Researcher: Which surface does this minibinder cover? The target is a C4-type zinc ribbon domain-containing protein from Limisphaerales.

The target sequence is MNDVVIATIQNLRELHQLEEQLDRARTGKTELQEKIDKIREKLIPNILGHHDRMRARGRKSIAPVRNGVCAGCHMVVATGILATLRRMDDIQLCANCGRYLYIDDTPPEPPPQTAGPDGGKPPKKPRKKRVTSKPETT

The starting binder is SRERIRRVIRELERILEEMAREIREMKKRGASADEIIEVQKRYMRRLNEIIERYKDDEEVKREIRKFIDRYFEKHIKREVFPLKIQLLLALQ

Predicted complex (target, then binder):
């Protein structure tokens, strides 16, 4: 695995968390800013600049990929990008939203909406999931 | 001009090759990711200075992008990672 890619992703994730803490803090802002400054020194300027531009637009700069989908914009991630992420060969951006990507196959939280399949095709797979299913309604 | 573009590409390539040699030696001696990042930061400053000269020259930027694509395709096994995204971000 490429330790530089891993370290860069870890630093971007920690930077995001610290910046959110700073935004909410009533006290201890100086200590949080010092931690932020140290993490920023561990990031290459071009990587950090893109992060800052995303944050200035009110967006998180980094998002997990779950089941081949960018969790930040919910678009499918191109196969070539997924392959590069799995090999840890380079840092990659989502082609749709521009967030830095990392693989995280942790099961997603249930969506707040249910979209029953109109047309009645149950999405049953032979994996023997607990079925429900009753299908739907339109 | 085309001769100016060739000079720019040669200079970028020399810097990339210099960095690749240094990082290769650092990896042989077991250097940490943080140590390698510091070296990449120094070389990226030099690369960014060159690219910034041409920020308003779309022809030169297109040719730099073509060079970046070729360089990292040809050298994927030379352990110059991660650098391609950093250079592409410099062209924005």
């Amino acid at each position: 695995m490429n330790d530089v890619v891993i370290a860069t992703i870890q630093n971007l994730r920690e930077l995001h968390q610290l910046e959110e803490q700073l935004d909410r803090a009533r006290t201890g802002k100086t200590e949080l800013q010092e931690k932020i400054d140290k993490i920023r020194e561990k990031l290459i300027p071009n990587i950090l600049g893109h992060h800052d531009r995303m944050r200035a637009r009110g967006r998180k700069s980094i998002a997990p990929v779950r089941n081949g989908v960018c969790a930040g914009c919910h678009m499918v991630v191109a196969t070539g990008i997924l392959a590069t992420l799995r090999r840890m060969d380079d840092i990659q951006l989502c082609a749709n939203c521009g967030r830095y990507l990392y693989i995280d196959d942790t099961p997603p939280e249930p969506p707040p909406q249910t979209a029953g399949p109109d047309g009645g095709k149950p999405p049953k797979k032979p994996r023997k999931k607990r079925v429900t299913s009753k299908p739907e309604t339109t | 001009s085309r001769e100016r573009i060739r000079r720019v590409i040669r200079e970028l390539e020399r810097i990339l090759e210099e960095m690749a040699r240094e990082i290769r030696e650092m990896k042989k001696r077991g250097a940490s990711a943080d140590e390698i990042i510091e070296v990449q930061k120094r070389y990226m400053r030099r690369l960014n200075e060159i690219i910034e000269r041409y920020k308003d020259d779309e022809e030169v930027k297109r040719e730099i992008r073509k060079f970046i694509d070729r360089y990292f395709e040809k050298h994927i096994k030379r352990e110059v990672f991660p650098l391609k995204i950093q250079l592409l971000l410099a062209l924005q």

Modeller: It covers a nonpolar patch formed by the target's Val4, Val5, Ile44, Ile47 and Ile91, bordered by polar residues such as Asp3, Asn46 and Asp90. The binder mainly uses its second and fourth helices. All structures and binding changes here are computed, not measured.

Researcher: Each trial is compared with the parent sequence, the best design so far. What do the binder substitutions Lys41Arg and Leu87Glu do together?

Modeller: They are predicted to weaken binding greatly, and no reliable pose emerges. Lys41, in the second helix, normally hydrogen bonds to the backbone of target Glu41 and rests against Ile44 and Pro45. Leu87 has no steady target contact. Either substitution could be responsible.

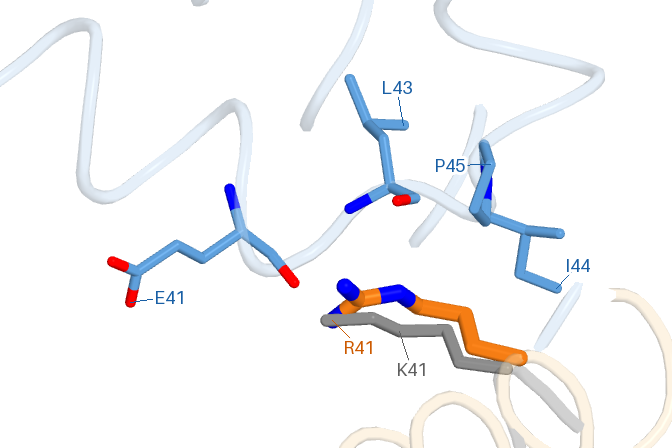
Lys41Arg overlaid on the parent pose near target Glu41, Ile44 and Pro45, with the old side chain gray, the new one orange and target residues blue. Here and below, any dashes link polar atoms that lie close in one sampled model; the discussion ignores those that don't recur across predictions.

Researcher: What about Ala33Glu, in the same helix?

Modeller: It is a far poorer predicted binder. Alanine sits against target Asp3 and Val4. Glutamate loses Val4 and brings a negative charge close to Asp3, which probably repels it.

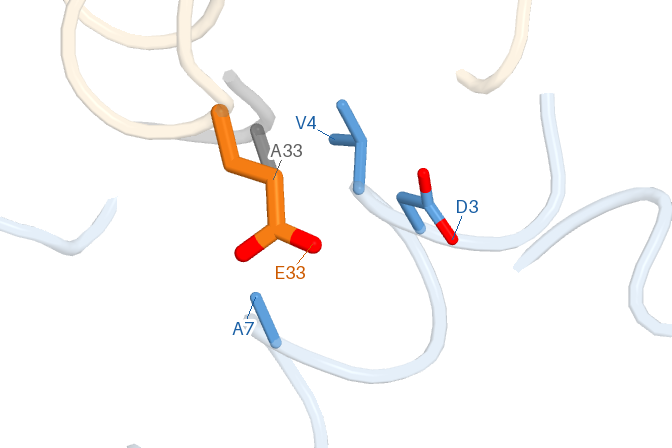
Ala33Glu beside target Asp3, Val4 and Ala7.

Researcher: And Ile37Leu, one turn along?

Modeller: Predicted binding weakens sharply. Isoleucine spans target Val4 and Ile44, whereas leucine reaches only Ile44. The two are equally large and nonpolar, so the position of the branch seems to matter.

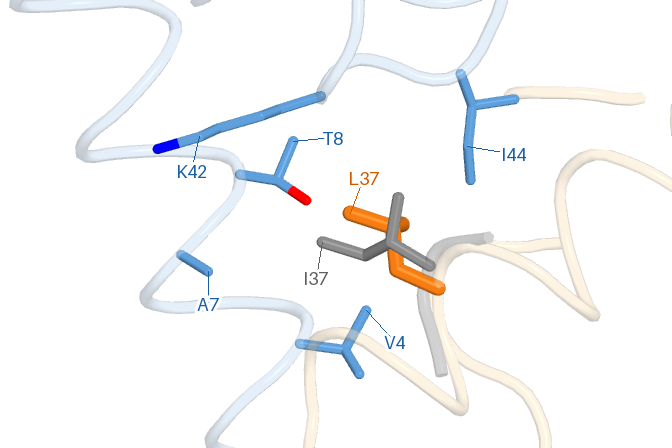
Ile37Leu near target Val4 and Ile44.

Researcher: How does Ile37Asp fare with Lys41Val?

Modeller: The pair is predicted to weaken binding severely, leaving the pose uncertain. A carboxylate would be costly to bury between target Val4 and Ile44, and valine cannot make the lysine's hydrogen bond, but their effects are not separated here.

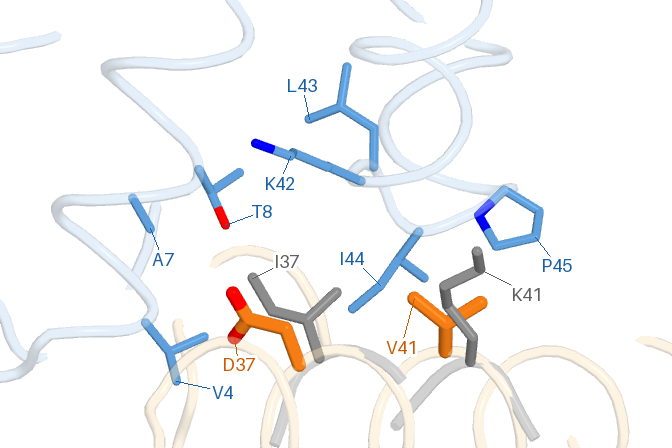
Ile37Asp and Lys41Val overlaid on the parent pose near target Val4, Ile44 and Pro45.

Researcher: What does Gln92Thr do at the binder's C-terminus?

Modeller: Predicted binding is essentially unchanged. Glutamine only grazes target His50 and Arg53, and threonine just brushes Arg53, so little appears to be at stake.

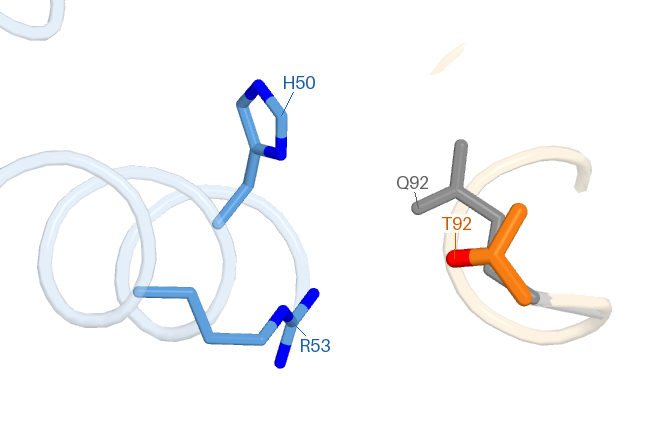
Gln92Thr near target His50 and Arg53.

Researcher: And Lys41Ala?

Modeller: It is about as good a predicted binder as the parent sequence. Alanine keeps target Ile44 but loses Pro45 and the hydrogen bond to Glu41. Binder Asp34 gains a salt bridge with target Lys42, which may compensate.

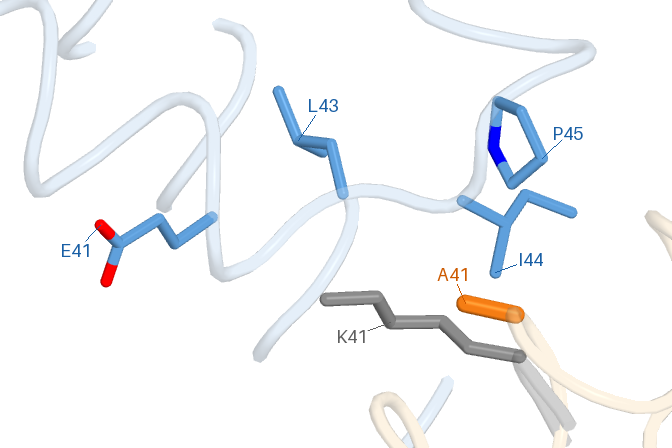
Lys41Ala near target Glu41, Ile44 and Pro45.

Researcher: What happens with Asn48Leu, further along the second helix?

Modeller: Binding is predicted to weaken drastically, with no dependable pose. Asn48 hydrogen bonds to target Asn46. Leucine's side chain cannot, which suggests that this polar pairing helps locate the helix.

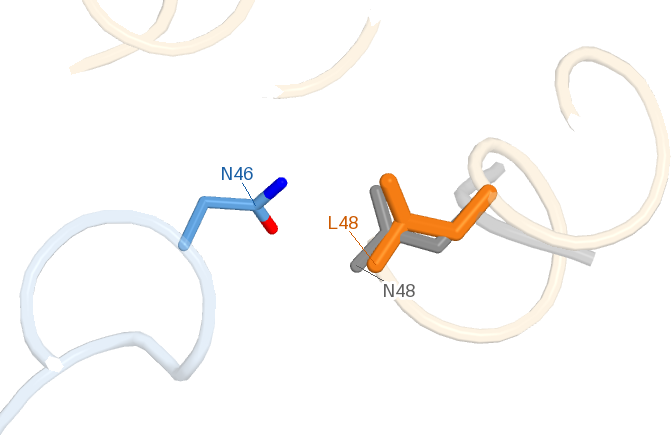
Asn48Leu beside target Asn46.

Researcher: What about Lys84Tyr, in the fourth helix?

Modeller: It makes little difference to predicted binding. Lysine hardly reaches target Asp90, and tyrosine finds no steady partner. Contacts elsewhere come and go, with no evident net benefit.

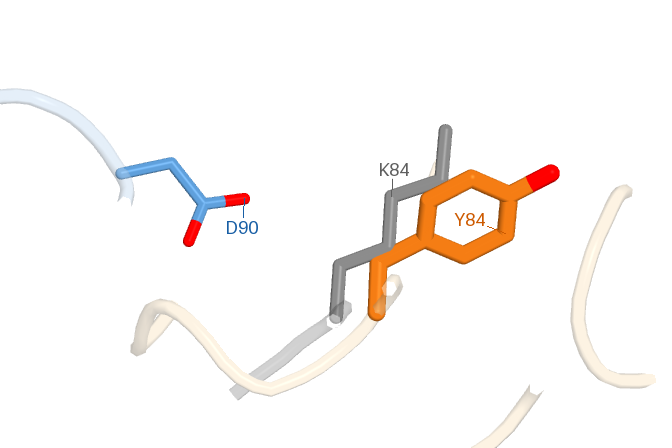
Lys84Tyr near target Asp90.

Researcher: And Pro82Gly, in the loop before that helix?

Modeller: This is a better predicted binder and becomes the parent sequence. Proline lies against target Val4, Val5 and Ile91. Glycine gives up those contacts but makes a backbone hydrogen bond to Asp90, while binder Phe81 settles against Val4, Val5 and Thr8. Removing the rigid ring plausibly lets the loop rearrange.

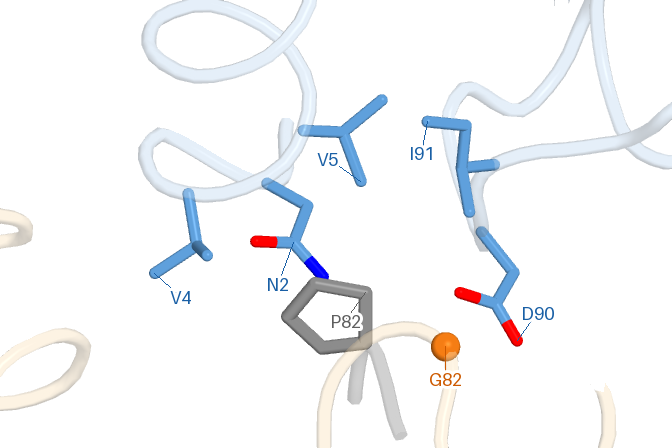
Pro82Gly near target Val4, Val5, Asp90 and Ile91.

Researcher: With Gly82 in place, what does Ile85Thr do?

Modeller: It is predicted to weaken binding. From the fourth helix, isoleucine covers target Ile91, Gln92 and Leu93. Threonine retains only Ile91 of these, though it adds hydrogen bonds to Asp90 and the Ile91 backbone. Binder Phe81 also loses Ile44 and Ile47. The new bonds apparently do not repay the lost nonpolar contact.

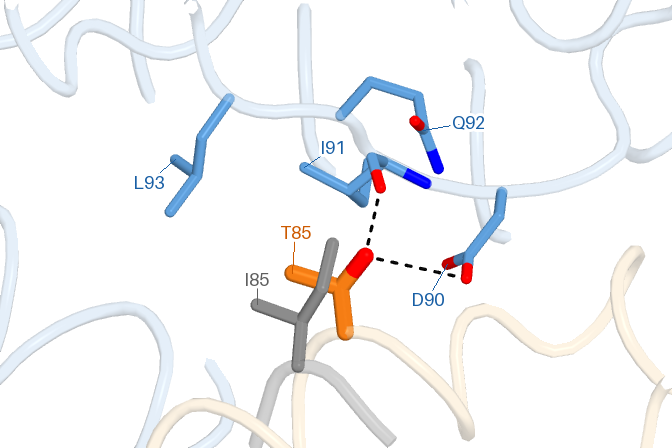
Ile85Thr beside target Asp90, Ile91, Gln92 and Leu93.

Researcher: How about Glu38Gln with Lys55Arg?

Modeller: Predicted binding stays level. In the second helix, Glu38 scarcely meets target Glu41, while glutamine hydrogen bonds to its backbone. Binder Lys41 also gains a salt bridge with that glutamate, and loop position 55 has no steady contact either way. Such polar links may add little when competing with water.

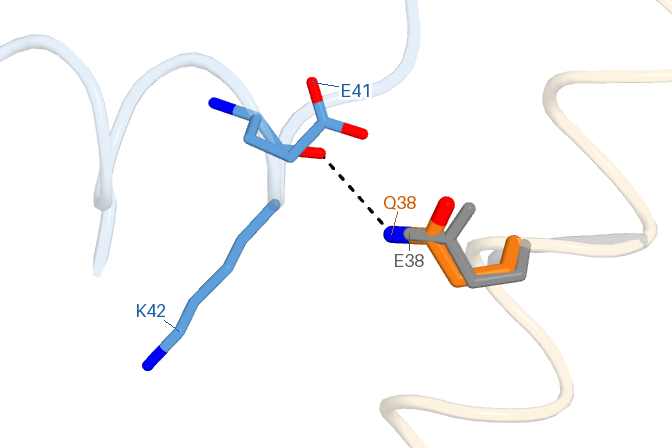
Glu38Gln near target Glu41 and Lys42.

Researcher: And Glu38Tyr with Leu89Trp?

Modeller: That gives a much poorer predicted binder, without a trustworthy pose. Leu89, in the fourth helix, leans on target His50, where tryptophan may be too bulky. Position 38 is peripheral, but the tyrosine could also contribute.

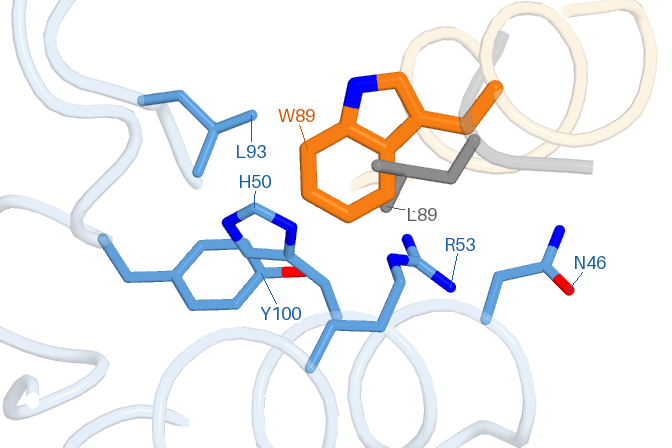
Leu89Trp near target Asn46, His50 and Tyr100.

Researcher: What if Glu38Gln is paired with Asn48Val?

Modeller: Predicted binding weakens greatly, and the pose is unresolved. Glu38Gln was tolerated alongside Lys55Arg, so valine is the likelier cause. Like leucine, it lacks the amide that hydrogen bonds to target Asn46.

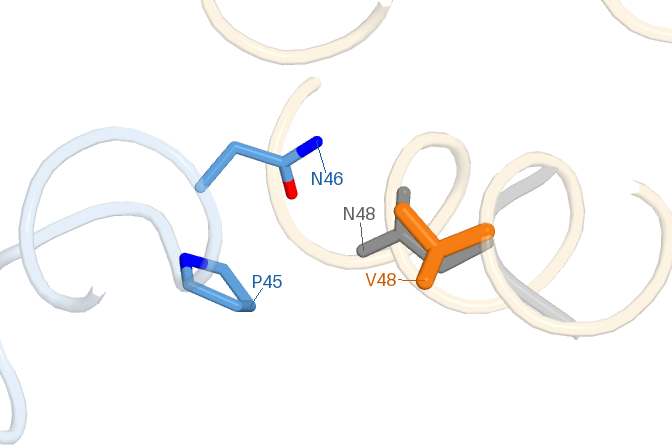
Asn48Val overlaid on the parent pose near target Pro45 and Asn46.

Researcher: What does Lys41Val do alone?

Modeller: It is predicted to weaken binding substantially. Valine keeps target Ile44 and loses Glu41 and Pro45, but so did the tolerated alanine, so those losses do not explain it. Valine's branched side chain suits helices poorly and may shift the fit, since binder Phe81 loses Ile47 and Ile85 loses Ile91. The alanine trial also had a different parent sequence.

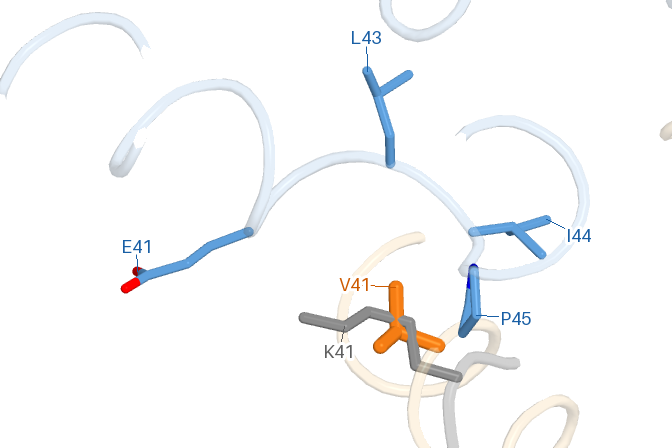
Lys41Val near target Glu41, Ile44 and Pro45.

Researcher: And Gln40Met with Arg78Leu?

Modeller: Together they make a poorer predicted binder. In the second helix, methionine touches target Ile44 just as glutamine does. Leucine at loop position 78 forfeits a salt bridge to Asp90, the more probable cause, though neither substitution is isolated.

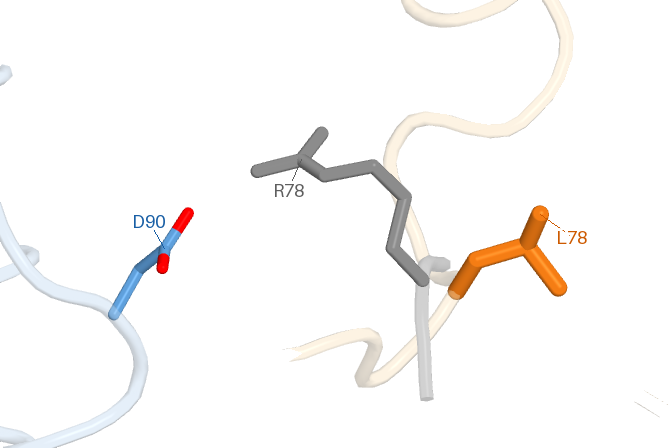
Arg78Leu near target Asp90.

Researcher: What about Ala33Ile?

Modeller: A large weakening of binding is predicted. Isoleucine still touches target Asp3 and Val4, and binder Ile85 loses Gln92, so the contacts explain little. Taken with the glutamate result, it suggests there is room only for a small side chain.

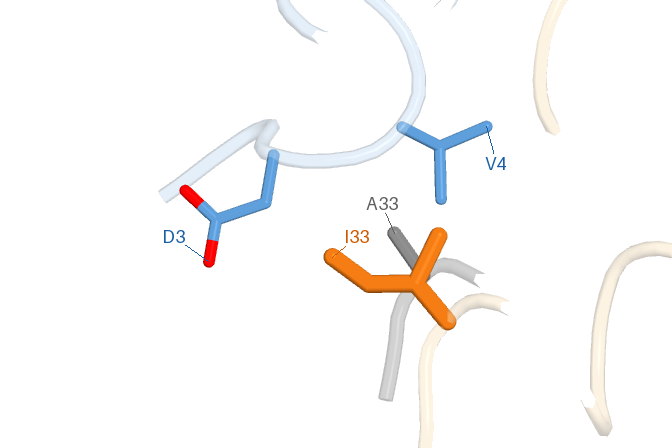
Ala33Ile beside target Asp3 and Val4.

Researcher: How do Gln40Ile and Gln86Thr fare?

Modeller: They are predicted to strengthen binding, and both enter the parent sequence. Ile40 keeps the contact with target Ile44, now with a nonpolar side chain. Thr86, in the fourth helix, gives up Ile44 but retains Ile47 and Asn46, including the backbone hydrogen bond. Binder Leu83 gains target Met1 and Ile85 makes a backbone hydrogen bond to Asp90, while Phe81 leaves Val4, Val5 and Thr8. A better fit around Ile44 is plausible, but neither substitution can take sole credit.

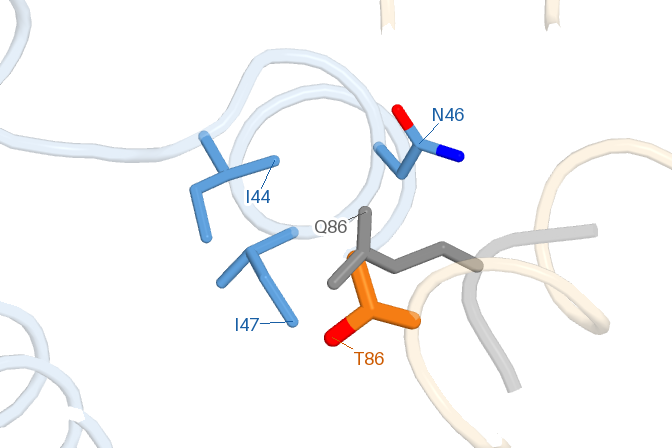
Gln86Thr near target Ile44, Asn46 and Ile47.

Researcher: And Asp34Gln, in the second helix?

Modeller: Predicted binding holds steady, so the parent sequence stays. Aspartate has no lasting target contact here. Glutamine touches target Lys42, apparently too peripherally to matter.

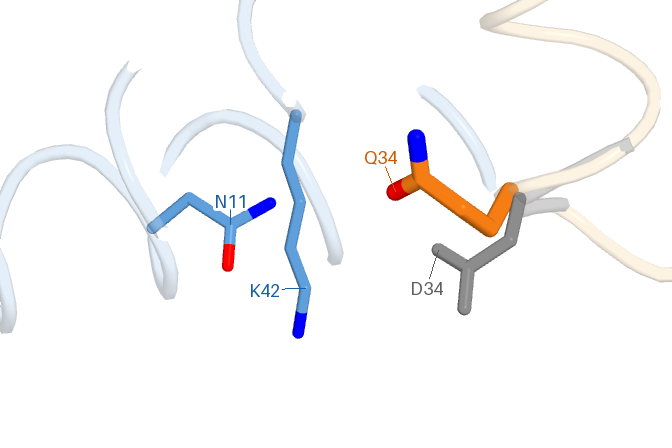
Asp34Gln near target Asn11 and Lys42.

Researcher: Which design is best overall?

Modeller: The one carrying Gln40Ile, Pro82Gly and Gln86Thr. It is a far better predicted binder than the starting design, with a confidently modelled interface.

Its sequence is SRERIRRVIRELERILEEMAREIREMKKRGASADEIIEVIKRYMRRLNEIIERYKDDEEVKREIRKFIDRYFEKHIKREVFGLKITLLLALQ

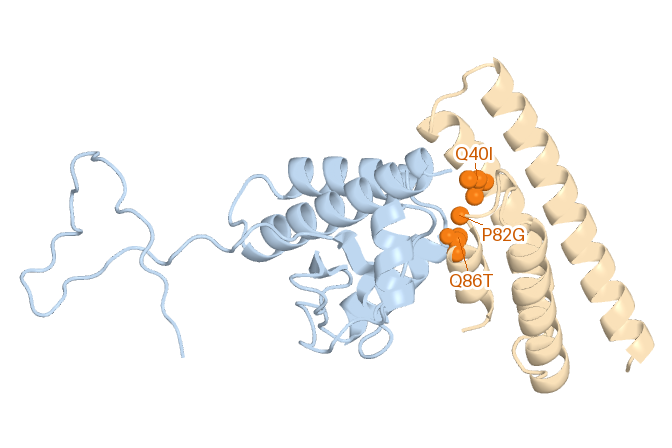
The final complex, with the target pale blue, the binder pale orange and the substituted side chains as orange spheres.

Researcher: What does this target want from a binder?

Modeller: The predictions favor a closely fitted nonpolar face. Binder Ile36 and Ile37 cover target Val4, while Ile40 and Met44 cover Ile44. Ile85 lies against target Ile91 and Leu93, and Leu89 against Ile47 and His50. Position 33 should stay small, and position 41 accepts lysine or, in the starting background, alanine.

They also favor a few polar anchors: binder Asn48 and the Thr86 backbone for target Asn46, and probably Arg78 for Asp90, with a flexible glycine at 82. They disfavor bulk or negative charge at 33, leucine at 37, valine at 41, nonpolar side chains at 48 and threonine at 85. Extra contacts at the rim bring no clear predicted gain.